Side-chain requirements for a nanobody against a Colwellia protein

A site that mixes hydrophobic helix surfaces with a loop rich in acidic residues poses a chemical problem: a binder must cover the nonpolar patches while satisfying nearby charges and backbone groups. The target here was a putative DNA-binding domain-containing protein from Colwellia, possibly a single domain of it, and the binder was a nanobody. All structures and binding effects described here were inferred by computation, and none was measured.

Target sequence: MTTLAELQTNFIHDCLSGSLTADNTLMANDLNTQLISAQGLMGIYQSSAIANITNSLSLSYPVIEKLVGKDFFQVMCKPYIVKHWPTSGNMDDYGEYFSSFLAEFEQVRHLSYLEDVAQLEWRFHQSSLANDNSYFDWARLAKVASSETLTFLLSPSVSIMCSTMPVDKVWLMNQMNAPENIELSLDGDGDSDTYIVLFRQGLKTEMMTVDESEFTFLQSIENGLNFETAIESAKAVDADIAIDHCLKKYIELGIISGFSI

Starting nanobody: QVQLVETGGGLVQPGGSLRLSCAASGFLFSISIMGWARQVPGKGLEWVSYILNGGLIGYQDSVKGRFTISRDNAKSTVYLQMNSLKPEDTAVYYCATGQWTGRNRVEIDSWGQGTQVTVSS

Numbering ran sequentially along each chain, without an antibody scheme. At the start, the nanobody's CDR1 lay against target V68, F72 and L111, CDR2 formed backbone hydrogen bonds along target I182 to L186, and CDR3 met target Y113, M165 and P166. Each candidate carried one or more nanobody mutations and was compared with its parent, the best design up to that point.

The mutation G54P in CDR2 gave higher predicted affinity and was carried forward. Glycine had only grazed target M173, whereas the proline ring rested against it. Nanobody R103 also shifted, forming a salt bridge with target D168 while approaching the like charge of target K169. The gain may have reflected added nonpolar contact or a stiffer loop.

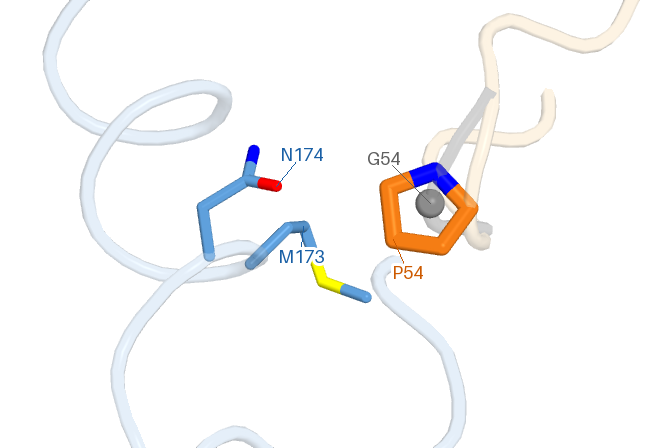
G54P near target M173 and N174, with the old side chain gray, the new one orange and target residues blue. Dashes in these pictures mark polar contacts in a single prediction; the description keeps to bonds found in a majority of the models.

A candidate combining G55S and Y59N in CDR2 with N104Y in CDR3 was a much poorer predicted binder. Both CDR2 positions kept their backbone hydrogen bonds, and N59 hydrogen-bonded to target E183, against which the tyrosine had lain. Y104 contacted target L184 but lacked the asparagine's backbone hydrogen bond to target D191. The loss could not be assigned to any one mutation.

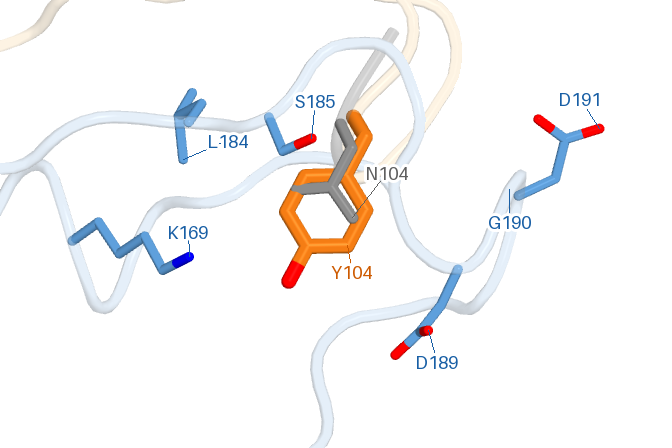
N104Y with target K169, L184, S185 and D189 to D191.

With W100F in CDR3, predicted binding was reduced. Phenylalanine touched the same target residues as tryptophan, Y113, M165 and P166, but the smaller ring probably covered this hydrophobic patch less fully. Nanobody R103 and N104 also lost backbone hydrogen bonds to target D191.

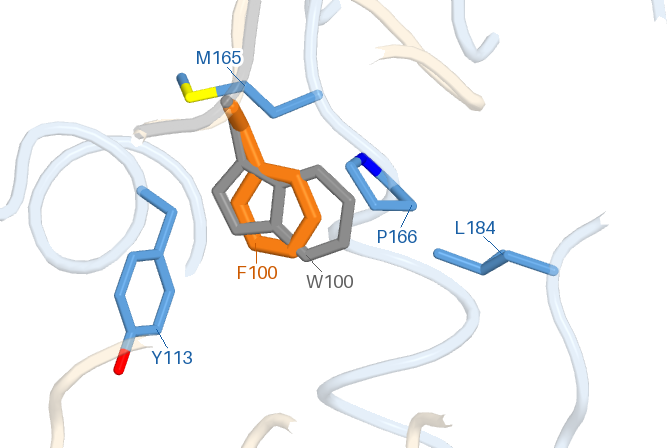
W100F with target Y113, M165, P166 and L184.

The combination of P54Y, G55N and R103D was strongly disfavored by the calculation. Y54 lost the proline's contact with target M173, although N55 reached target E180. The charge reversal at 103 removed the salt bridge to target D168 and placed a carboxylate near target D193, where repulsion would be expected. Nanobody Y59 also lost its backbone bonds to target L184 and L186, so several causes were plausible.

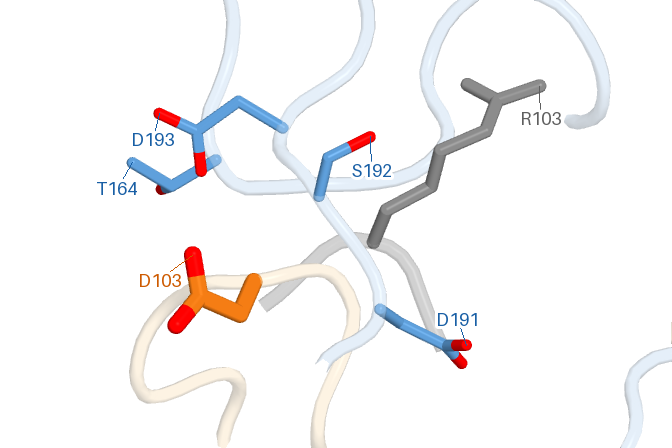
R103D with target T164 and D191 to D193, the old binder overlaid on the new pose.

G55I alone made the nanobody far less likely to bind, by the model. Isoleucine kept the glycine's backbone hydrogen bond with target I182 and added contacts with target M173, N181 and I182. However, nanobody P54 left target M173, and nanobody Y59 lost its backbone bond with target L184. The added bulk appeared to disturb the way CDR2 lay along the target.

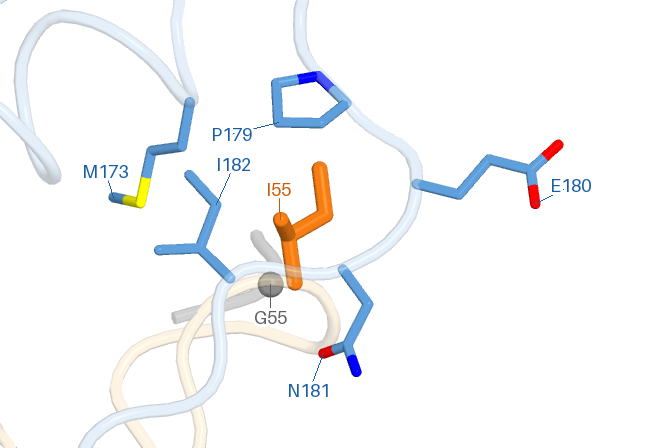
G55I with target M173 and P179 to I182.

Predicted affinity was much lower for the candidate carrying P54M, G55S and R105N. M54 only brushed target N181 and gave up target M173, while S55 added a hydrogen bond to the backbone of target E180. In CDR3, N105 lost the arginine's faint contact with target G188 to D191, and R103 lost its salt bridge. The individual effects were not separable.

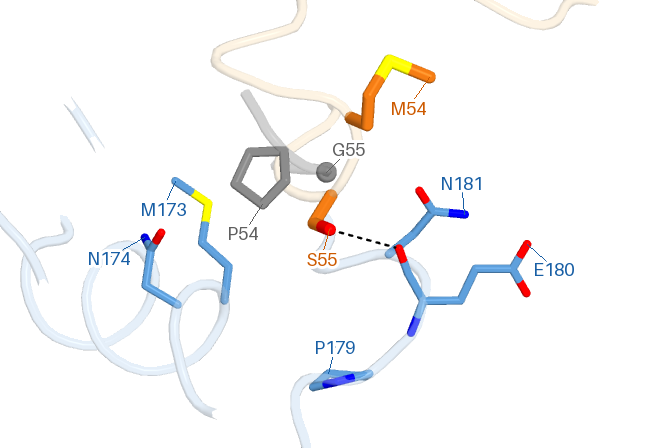
G55S and P54M with target M173, N174 and P179 to N181.

G55R also greatly reduced predicted binding. Arginine preserved the backbone bond with target I182, but nanobody I57 lost its own bond to that residue, and nanobody P54 left target M173. Every replacement of G55, whether small, hydrophobic or charged, had occurred in a much poorer predicted binder. This suggested that the position needed glycine's small size or its access to unusual backbone angles.

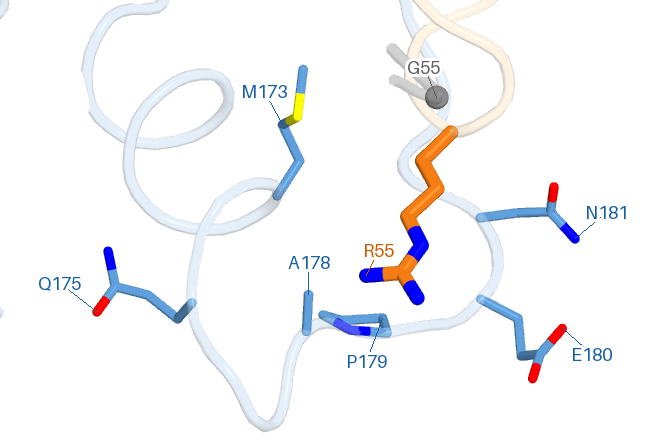
G55R with target M173, Q175 and A178 to N181.

L52V in CDR2 left predicted binding essentially unchanged, and the parent was kept. The shorter valine no longer reached target Y113, and nanobody Y59 lost backbone bonds with target L184 and L186. New contacts from nanobody L56 to target V170 and M173 may have compensated.

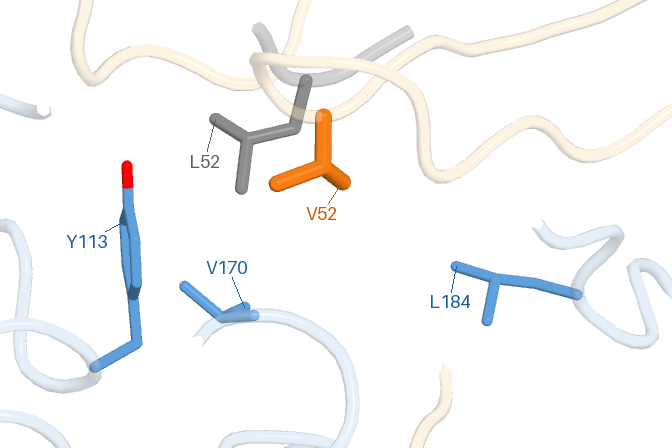
L52V with target Y113, V170 and L184.

Together, S30Q and S32L in CDR1 and I57T in CDR2 were favored by the calculation, and all three entered the parent. Q30 hydrogen-bonded to the backbone of target V68, where serine had made no lasting contact. L32 settled against target L111, which serine had scarcely reached. T57 retained the backbone bonds with target I182 and L184 and replaced isoleucine's nonpolar contact with target N181 by a hydrogen bond. Each change was chemically well matched to its partner, but none was tested alone.

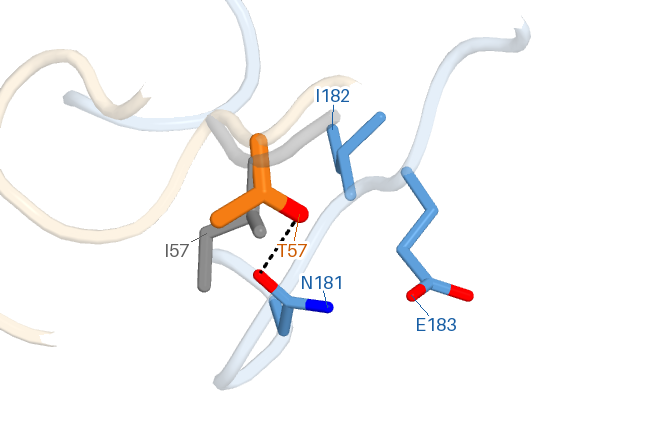
I57T with target N181, I182 and E183.

I31P in CDR1 improved predicted binding and was retained. Proline gave up isoleucine's contact with target L67 but stayed against target V68 and L111 and kept the backbone hydrogen bond to target Y113. The neighboring Q30 now lay against target V68 and bonded to the backbone of target K66 instead. The compact, rigid ring may have held CDR1 in a better-fitting shape. The gain came even though nanobody P54 lost contact with target M173.

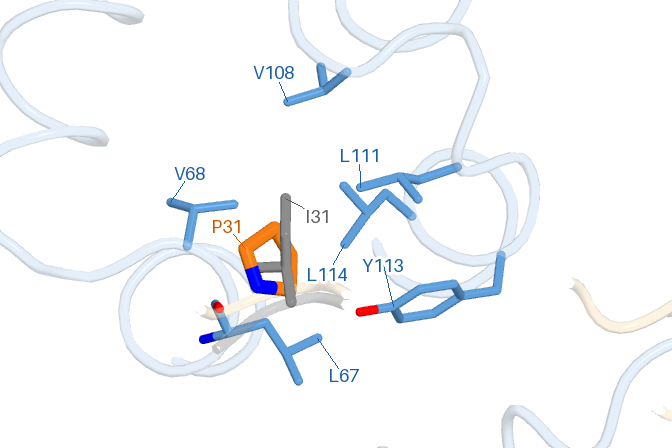
I31P with target L67, V68, V108, L111, Y113 and L114.

The P31F candidate was a far poorer predicted binder. Phenylalanine kept the proline's contacts and extended to target L67, F72 and V108. However, nanobody Q30 lost its bond to target K66 and its close fit against target V68, and nanobody L32 left target L111. The larger ring seemed to gain contact at its neighbors' expense.

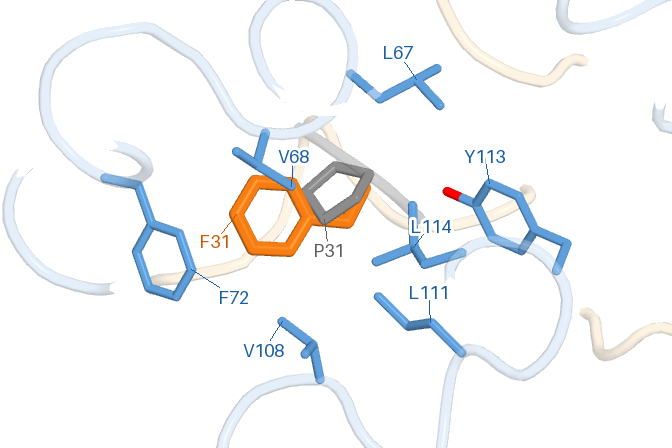
P31F with target L67, V68, F72, V108, L111 and Y113.

For N104D, predicted affinity was about the same, and the mutation was not kept. Aspartate remained against target S185 but lost the asparagine's contact and backbone bond with target G188. Those interactions apparently contributed little.

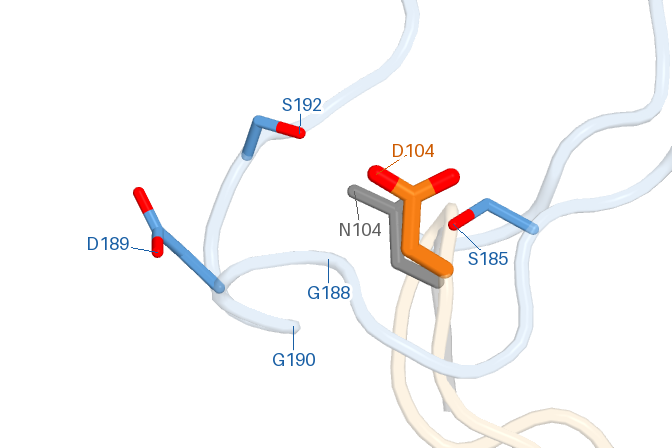
N104D with target S185, G188 to G190 and S192.

Y59R likewise made no appreciable difference to predicted binding, so the parent stood. In this parent, tyrosine had only slight contact with target L186, whereas arginine formed a salt bridge with target E183. Surface ion pairs often barely repay the cost of shedding water, which may explain the result.

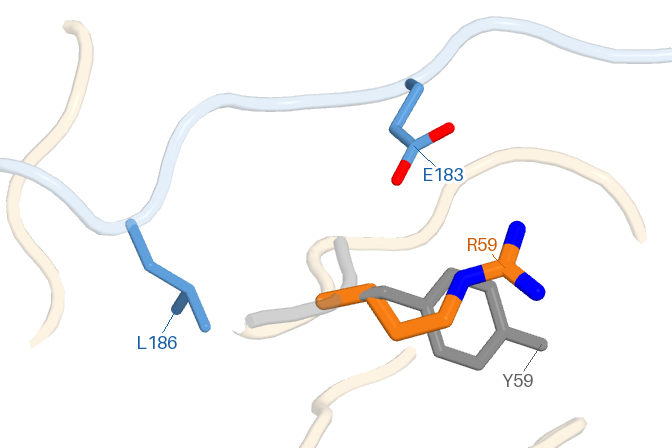
Y59R with target E183 and L186.

The calculation strongly disfavored P31H. Histidine retained the proline's contacts and added a hydrogen bond to the backbone of target L67. Nanobody Q30 again lost its interactions with target K66 and V68, and nanobody L52 left target L67. A polar ring thus fared much as the nonpolar one had, pointing to size or backbone shape as the likely problem.

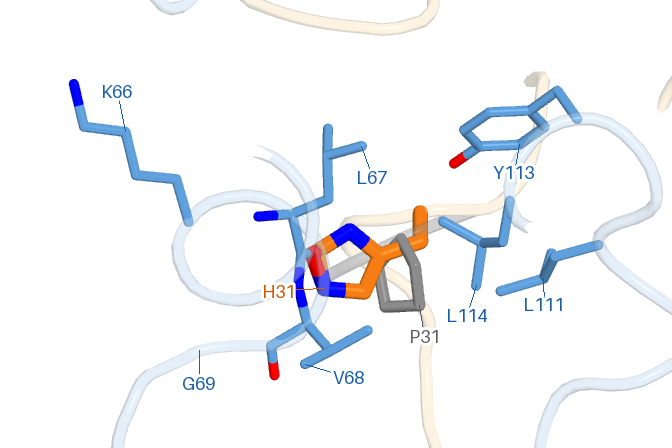
P31H with target K66 to G69, L111 and Y113.

A candidate with Y50H and Y59G in CDR2 and G102I in CDR3 was much less likely to bind, by the model. H50 stayed against target L184 and L186, but its hydrogen bond went to the backbone of target L184 rather than S185. Position 59 remained marginal to the interface, and I102 lost the glycine's light contact with target T164 to P166. Nanobody R103 also left target P166. These modest shifts did not clearly explain so large a loss.

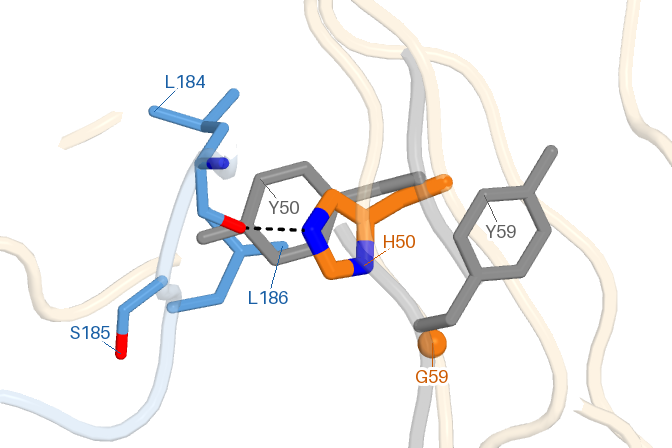
Y50H and Y59G with target L184, S185 and L186.

With P31W, predicted affinity was far lower. Tryptophan kept the proline's contacts, reached target Q8, F72 and V108, and hydrogen-bonded to the backbone of target V68. Meanwhile, nanobody L28 lost target F72, and nanobody Q30 lost the same interactions as with the other aromatic rings. Bulk at position 31 again appeared to displace the surrounding loop.

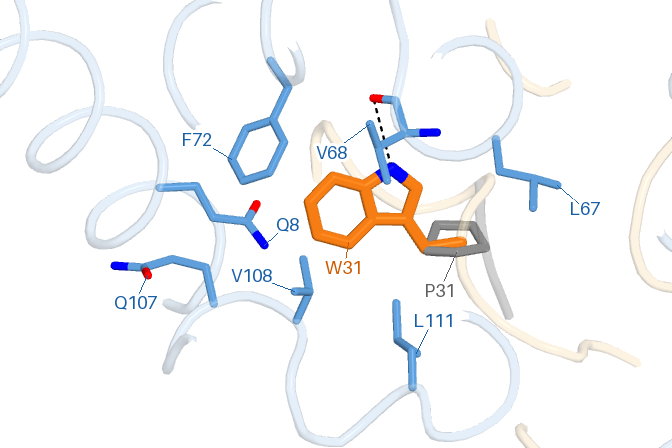
P31W with target Q8, L67, V68, F72, V108 and L111.

The best design overall carried S30Q, I31P, S32L, G54P and I57T. It was a far better predicted binder than the starting nanobody, and its interface was modelled with confidence.

Final nanobody: QVQLVETGGGLVQPGGSLRLSCAASGFLFQPLIMGWARQVPGKGLEWVSYILNPGLTGYQDSVKGRFTISRDNAKSTVYLQMNSLKPEDTAVYYCATGQWTGRNRVEIDSWGQGTQVTVSS

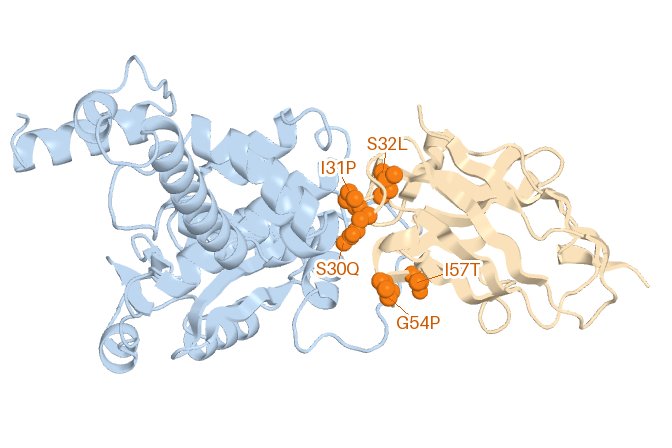
The final complex, with the target pale blue, the binder pale orange and side chains that differ from the start as orange spheres.

At the target's V68 and L111 patch, the predictions favored a compact proline at nanobody position 31, flanked by Q30 and L32, with L28 against target F72. In CDR2 they favored P54 and, most clearly, G55, with the backbones of G55 and T57 bonded to target I182 and L184. Hydrophobic L56 and aromatic Y50 covered the nearby nonpolar residues, including target L184. In CDR3 they preferred the large W100 ring over target Y113, M165 and P166, and the best design kept a positive R103 beside target D168. Support for Q30, L32, Y50, T57 and R103 came only from combined mutations, and L28 and L56 were never varied. Positions 52, 59 and 104 each tolerated a single substitution without predicted gain. The predictions argued against aromatic rings at 31, any tested side chain at 55 and a smaller ring at 100, and more generally against adding contacts that displaced neighboring residues from the target.